# Nanobody variants against a RelE/ParE family toxin

The target was a bacterial RelE/ParE family toxin from a type II toxin-antitoxin system: MIYQVKITPFANRASKKFSPEVKKAAKAALKELAKNPYLGKELQAELSGFWSYKFLRYRIIFKADTQKKAVIVWAVGHRRDIYEAFGGHLLSLSSED

The starting binder was a nanobody of 124 residues: QVQLQESGGGLVQPGGSLRLSCAASGFTLDDYSMSWVRQAPGEGREWVSGINPVDDSTDYADSVKGRFTIARDNVKNTLYLLMDSLKSDDTAVYYCAKHRFSLSLGSLSTIDSWGQGTQVTVSS

Co-folded model of the target and the binder:
């Protein structure tokens, strides 16, 4: 059974800045996650509950809903920046009404 | 606040054409998947068409494929539905709908905002 991929606006905005090569690799990575979201690695601490999947020097931060068969991509970005950027994004969500 | 306002509905004969518009405010159209959903009298809501900003992909319900075209204008922050070869079965209130994701089509469950709707009536 293949999972349906959904992408948040935060991840979408980040991906628009990628080179064509990185976009192609990201698309291939999402196809692999759709087949098996357990290929990722579970994150800890303030990012507990999220998973990470690496492609090139980049990471996809996601959650899988096994009951609805969906992979929700929360963030994507370069390994050097992505965890801090996503952590900051999560904090900004708590201030929205 | 998120607001969606549809326009362009009306009375048209079978085989005719209409263009629906949906003016969006309170958010950027290019950040979210958008859909058109219709509801005929006495029926449930039926997803008609959608567009994803992540890759500009579009999709259509089988009942409208080849006749309807979804489009967006990011400058005007407006979504369109171009409807050709209209049939009596297309008679419905048409709603513009915003999804909470940038890749999410064919499902009503991810919609978080709706317009007021515009009436399309196809009658001879």
């Amino acid at each position: 059974m293949i999972y349906q991929v959904k992408i948040t606006p935060f991840a979408n905005r980040a991906s628009k800045k990628f080179s064509p090569e990185v976009k192609k690799a990201a698309k291939a990575a999402l196809k692999e996650l759709a087949k098996n979201p357990y290929l990722g690695k579970e994150l800890q601490a303030e990012l507990s509950g999220f998973w990470s999947y690496k492609f090139l020097r980049y990471r996809i931060i996601f959650k899988a809903d096994t009951q609805k068969k969906a992979v929700i991509v929360w963030a994507v970005g370069h390994r050097r920046d992505i965890y801090e950027a996503f952590g900051g994004h999560l904090l900004s969500l708590s201030s929205e009404d | 606040q998120v607001q969606l306002q549809e326009s362009g509905g009306g009375l048209v004969q079978p085989g005719g054409s209409l263009r629906l518009s949906c003016a969006a405010s309170g958010f950027t159209l290019d950040d979210y998947s958008m859909s058109w959903v219709r509801q005929a009298p006495g029926e449930g809501r039926e997803w008609v068409s959608g567009i994803n900003p992540v890759d500009d992909s579009t999709d259509y319900a089988d009942s409208v494929k080849g006749r309807f075209t979804i489009a967006r204008d990011n400058v005007k922050n407006t979504l369109y539905l171009l409807m050709d070869s209209l049939k009596s079965d297309d008679t419905a209130v048409y709603y513009c709908a915003k999804h909470r994701f940038s890749l999410s089509l064919g499902s009503l469950s991810t919609i978080d905002s709706w317009g007021q709707g515009t009436q399309v009536t196809v009658s001879s």

The site of interest on the target comprised a strand from Gln4 to Ile7, the loop residue Thr8 and another strand residue, Ile72. Helices supplied Pro9, Asn12, Arg13, Ser15, Lys16, Lys27 and Leu30, so hydrophobic surface was mixed with positive charge.

Every structure and outcome here was predicted by computer, and none came from an experiment. Each round mutated the incumbent, the best nanobody so far. Numbering is sequential along each chain and follows no antibody scheme.

1. We begin in the binder's CDR3 loop with Phe101→Ile and Leu103→Gly, for which predicted affinity fell. These removed an aromatic ring and an aliphatic side chain. Neither the start nor the variant could be placed reliably on the target, so there were no contacts to compare.

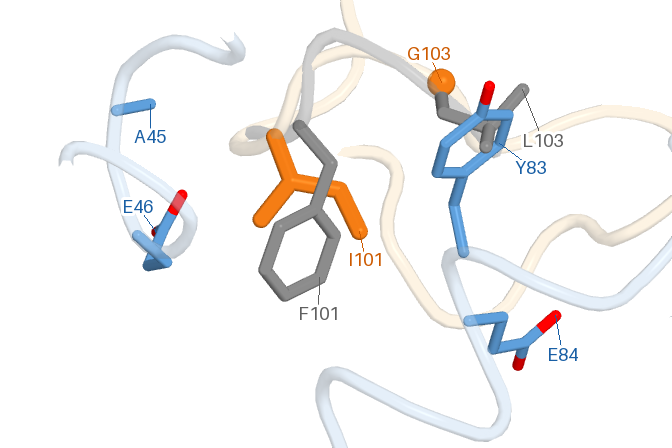
Phe101→Ile and Leu103→Gly near target Glu46 and Tyr83, with the old binder laid onto the new pose; old side chains are gray, new ones orange and target residues blue. Each close-up shows one of several predicted models, with close polar atoms joined by dashes; the description keeps to bonds found in a majority of the models.

2. With Phe101→Tyr and Ser102→His, predicted affinity fell. One mutation added a hydroxyl and the other a bulky ring, but the binding mode remained uncertain.

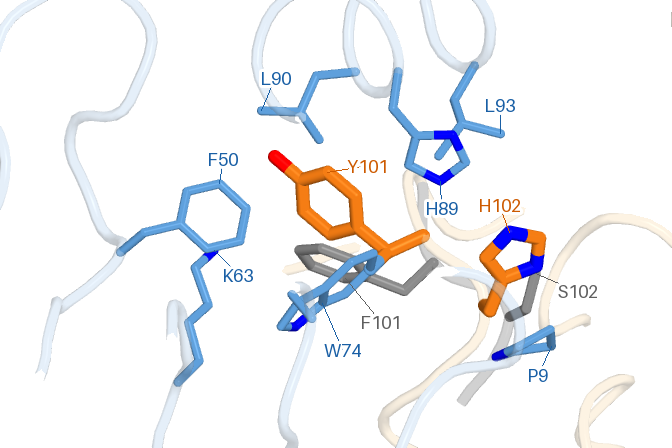
Phe101→Tyr and Ser102→His near target Pro9, Phe50 and Trp74, old binder overlaid on the new pose.

3. Phe101→Leu, on its own, lowered predicted affinity. Leucine is hydrophobic but not aromatic, so the ring may have mattered, though there was no dependable structure to show how.

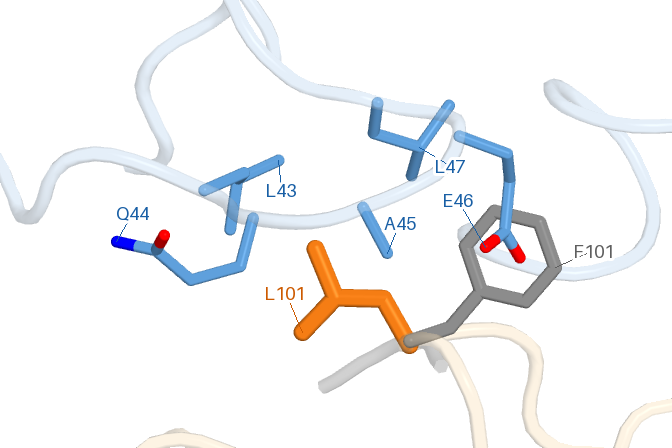
Phe101→Leu near target Leu43 to Leu47, old binder overlaid on the new pose.

4. Tyr32→Val in CDR1 came with Phe101→Ile, and predicted affinity fell. Two aromatics became smaller, branched side chains, and the pose stayed unresolved.

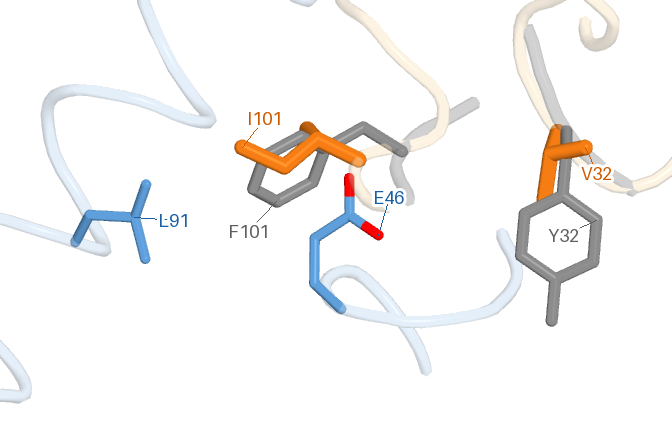
Tyr32→Val and Phe101→Ile near target Glu46 and Leu91, old binder overlaid on the new pose.

5. Leu103→Gly with Ser104→Asp brought a fall in predicted affinity. CDR3 gained a negative charge and probably some flexibility, but no trustworthy contacts tied either to the result.

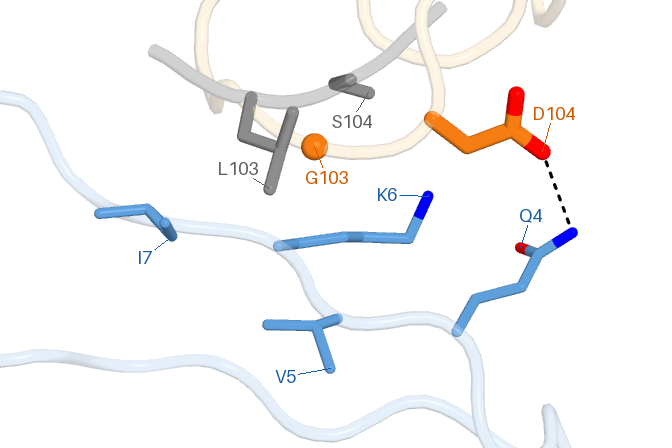
Leu103→Gly and Ser104→Asp beside target Gln4 to Ile7.

6. Val54→Tyr in CDR2, paired with Phe101→Val, sent predicted affinity down. One loop gained a ring as another lost one, and their effects could not be separated. The placement was still doubtful.

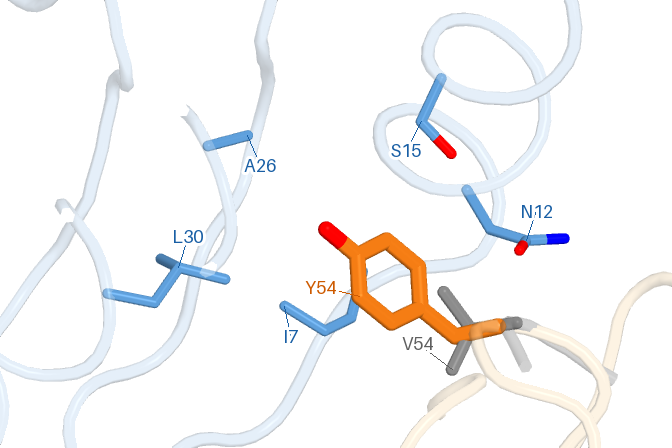
Val54→Tyr with target Ile7, Asn12 and Leu30.

7. After Asp31→Met in CDR1, predicted affinity fell. Losing a carboxylate could be costly against a basic site, although no reliable pose backed that inference.

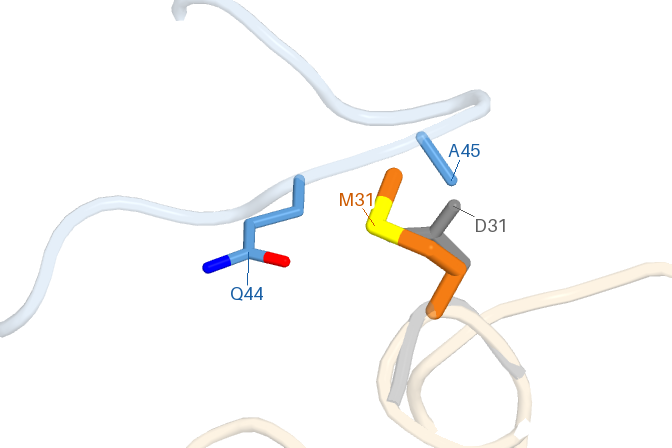
Asp31→Met near target Gln44 and Ala45, old binder overlaid on the new pose.

8. Asp31→Pro and Ser102→Thr together lowered predicted affinity. Proline removed a charge and restricted the backbone, while threonine added a methyl group. The model was too uncertain to say which mattered.

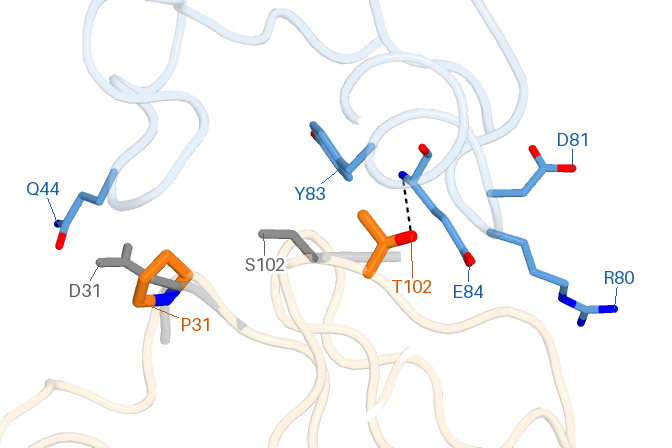
Asp31→Pro and Ser102→Thr near target Gln44, Arg80 and Tyr83, old binder overlaid on the new pose.

9. Next came Ser57→Leu in CDR2, and predicted affinity fell. A small polar side chain became larger and hydrophobic, with no credible contacts to explain the cost.

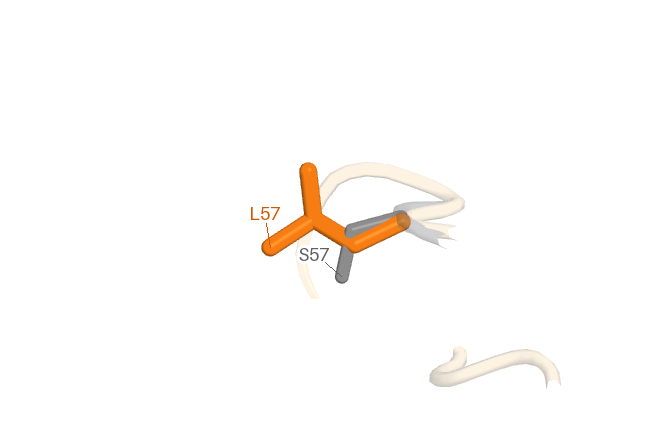
Ser57→Leu, with no target residue near enough to draw.

10. For Val54→Ile, predicted affinity fell. Slightly more aliphatic bulk in CDR2 did not settle the pose, and the starting design remained the incumbent.

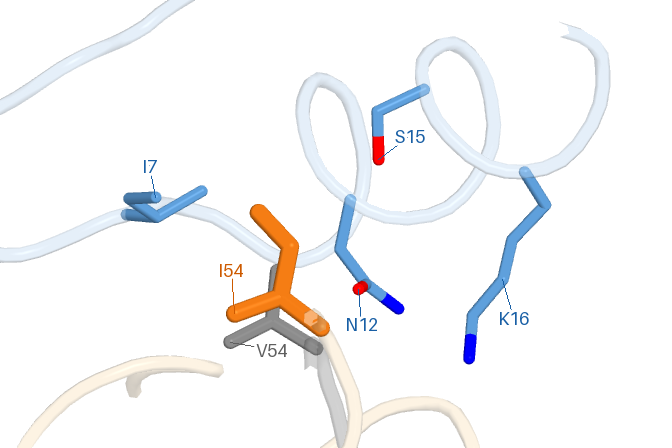
Val54→Ile with target Ile7, Asn12, Ser15 and Lys16.

11. With Val54→Phe and Phe101→Tyr, predicted affinity rose sharply, making this the new incumbent. The nanobody now took up a well-defined position. Its Phe54 rested against target Ile7 and Leu30, while its Tyr101 lay across target Lys6, Ile7, Thr8 and Ile72. Notice that both rings reached target Ile7, from different loops. Phenylalanine plausibly suited the hydrophobic patch and tyrosine the more mixed surface, but the gain belonged to the pair. Tyr101 had, after all, been part of a losing variant in round 2.

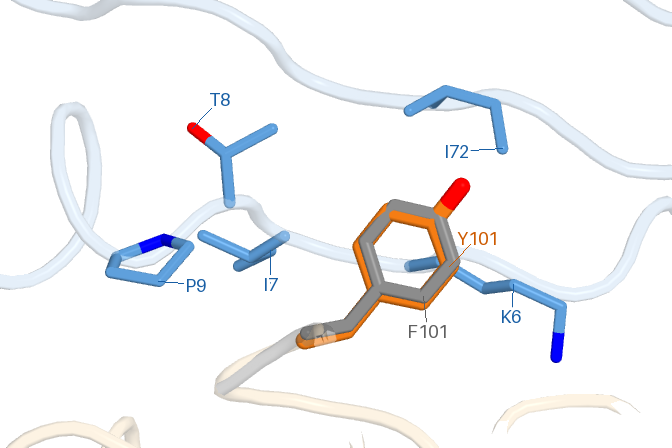
Phe101→Tyr with target Lys6 to Pro9 and Ile72.

12. Phe54→Val and Leu103→Ser made predicted affinity fall steeply. In the incumbent, Phe54 covered target Ile7 and Leu30, and Leu103 touched target Val5 and Ile7, its backbone hydrogen-bonded to that of Ile7. The variant had no reliable pose. Shrinking two hydrophobic side chains around the same strand probably undermined the interface, though their shares were unknown.

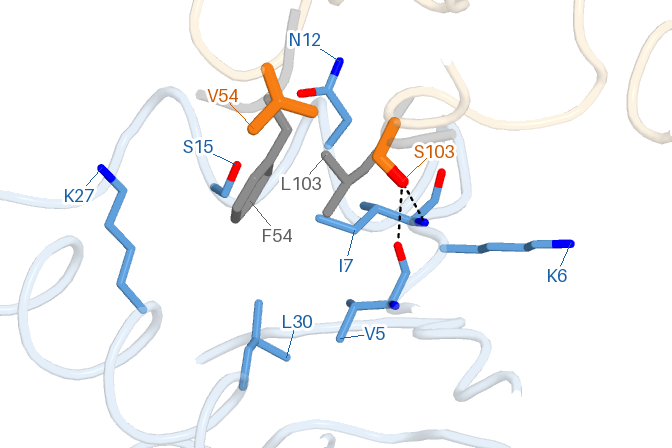
Phe54→Val and Leu103→Ser with target Val5, Ile7 and Leu30.

13. Asp31→His with Asp55→Trp produced a large fall in predicted affinity. Binder Asp31 had formed a salt bridge with target Arg13, whereas histidine only grazed that residue and Pro9. In CDR2, Asp55 had just brushed target Lys27, and tryptophan leaned on both Lys23 and Lys27. Binder Phe54 also picked up target Asn12. The extra packing apparently could not repay the loss of two negative charges beside a basic surface.

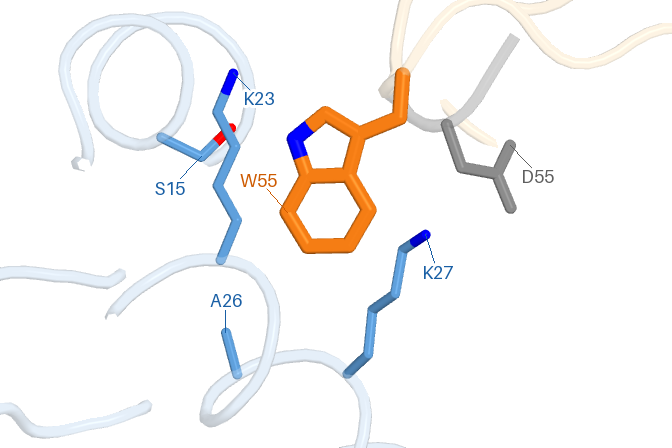
Asp55→Trp with target Ser15, Lys23, Ala26 and Lys27.

14. Ser102→Asp was tried alone, and predicted affinity fell sharply. The serine had sat against target Asn12 and shared a main-chain hydrogen bond with target Ile7. With aspartate, the binder could no longer be placed with confidence. There may have been little room for a larger side chain, especially a charged one, where the two backbones met.

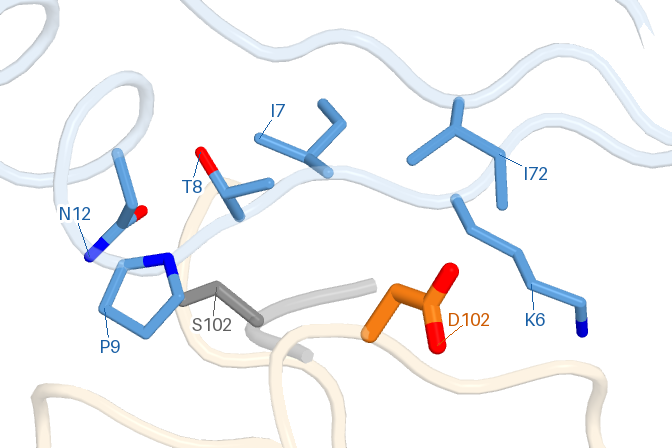
Ser102→Asp near target Ile7, Thr8 and Asn12, with the variant laid onto the earlier design's pose.

15. Tyr32→Arg and Leu105→Gly raised predicted affinity, and both were carried forward. In CDR1, Arg32 kept the tyrosine's contact with target Pro9 but brought a positive charge near target Arg13, which would ordinarily be unfavorable. In CDR3, neither Leu105 nor Gly105 held a consistent contact with the target. The contacts therefore did not explain this gain, and neither mutation was tested alone.

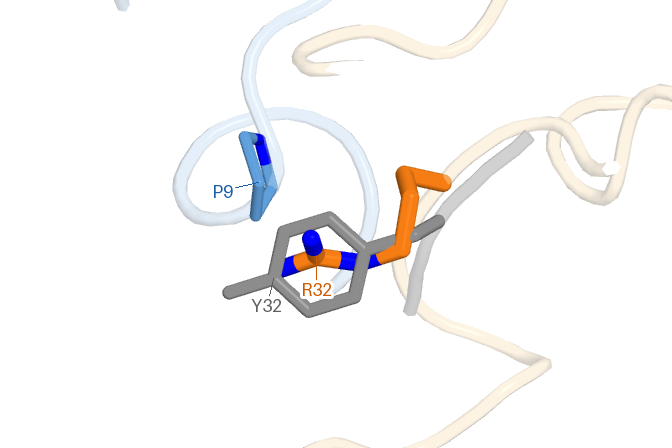
Tyr32→Arg beside target Pro9.

16. After Thr110→Asp in CDR3, predicted affinity rose, and the variant became the incumbent. Threonine had simply rested against target Lys6. Aspartate preserved that contact and added a salt bridge to the same lysine. The likely lesson is that a side chain of similar size could keep the fit while supplying a complementary charge.

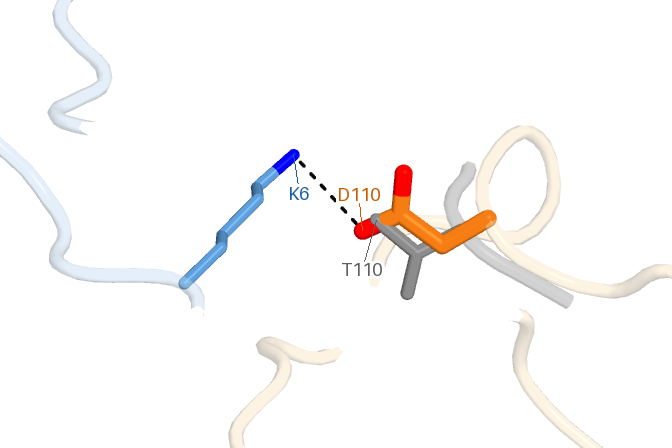
Thr110→Asp beside target Lys6.

17. Phe54→Tyr and Ser102→Tyr sent predicted affinity far down. Binder Tyr54 still met target Ile7 but traded Leu30 for Lys27, perhaps because its hydroxyl suited the hydrophobic patch poorly. Binder Tyr102 kept the serine's contacts, adding packing against target Ile7 and a hydrogen bond to Asn12. Elsewhere, however, binder Asp30 lost its backbone hydrogen bond to target Asn12 and its salt bridge with Lys16. The added bulk may have won local contacts at the expense of CDR1.

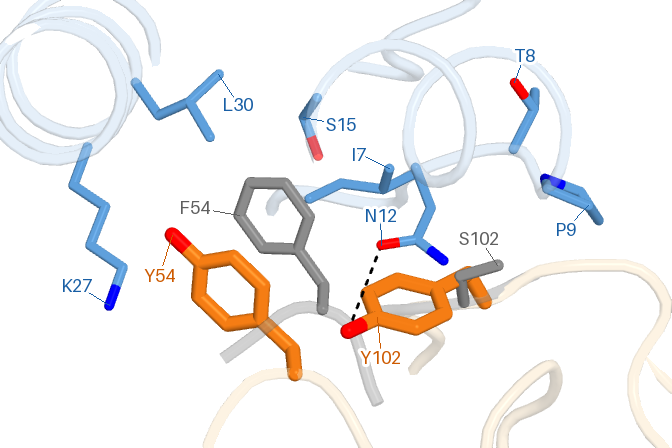
Phe54→Tyr and Ser102→Tyr with target Ile7, Asn12, Lys27 and Leu30.

18. With Leu103→Gly by itself, predicted affinity fell. The leucine's packing against target Val5 and Ile7 disappeared, along with its main-chain bond to Ile7, and glycine made a backbone hydrogen bond to target Gln4 instead. Binder Ser102 also lost touch with target Asn12. Binder Asp30, Asp31 and Phe54 gained contacts with target Lys16, Arg13 and Lys23, respectively, but these did not compensate. Leucine probably helped hold CDR3 in register along the strand.

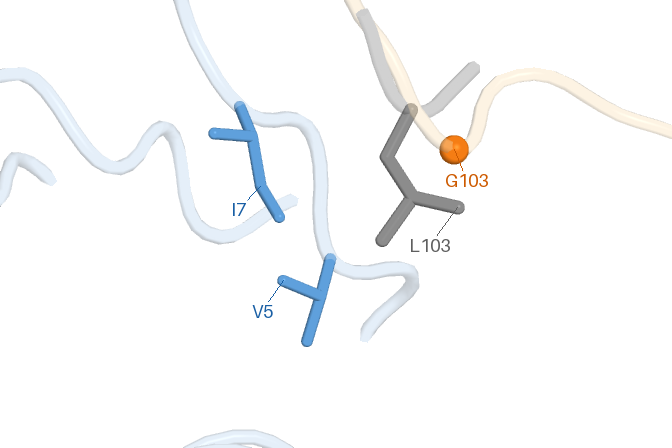
Leu103→Gly with target Val5 and Ile7.

The best design overall was the one from round 16, carrying Tyr32→Arg, Val54→Phe, Phe101→Tyr, Leu105→Gly and Thr110→Asp. Its predicted affinity stood far above that of the start, and its interface was modelled with confidence.

Its sequence was: QVQLQESGGGLVQPGGSLRLSCAASGFTLDDRSMSWVRQAPGEGREWVSGINPFDDSTDYADSVKGRFTIARDNVKNTLYLLMDSLKSDDTAVYYCAKHRYSLSGGSLSDIDSWGQGTQVTVSS

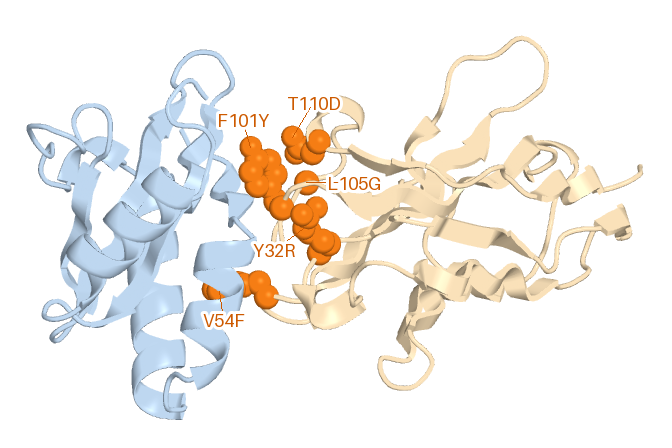
The whole final complex, with the target pale blue, the binder pale orange and side chains that differ from the start as orange spheres.

So what did this target want from a binder? The predictions favored a hydrophobic core around target Ile7, built from Phe54, Tyr101 and Leu103 of the nanobody, with the two aromatics supported as a pair. They also favored a small serine at binder position 102, whose backbone joined that of Leu103 in bonding to the target strand.

Around that core, they favored acidic side chains facing basic ones: binder Asp30, Asp31 and Asp110 paired with target Lys16, Arg13 and Lys6, respectively. Binder Pro53 added a backbone hydrogen bond to target Lys16. Binder Arg32 and Gly105 were favored together, for reasons that remained unclear.

The changes to avoid, going by these predictions, were enlarging Ser102, trimming Leu103, replacing Asp31 and making position 101 aliphatic. Variants that replaced Phe54 also fared badly, though each carried a second mutation. Added contacts did not raise predicted affinity when salt bridges or the backbone pairing were lost along the way.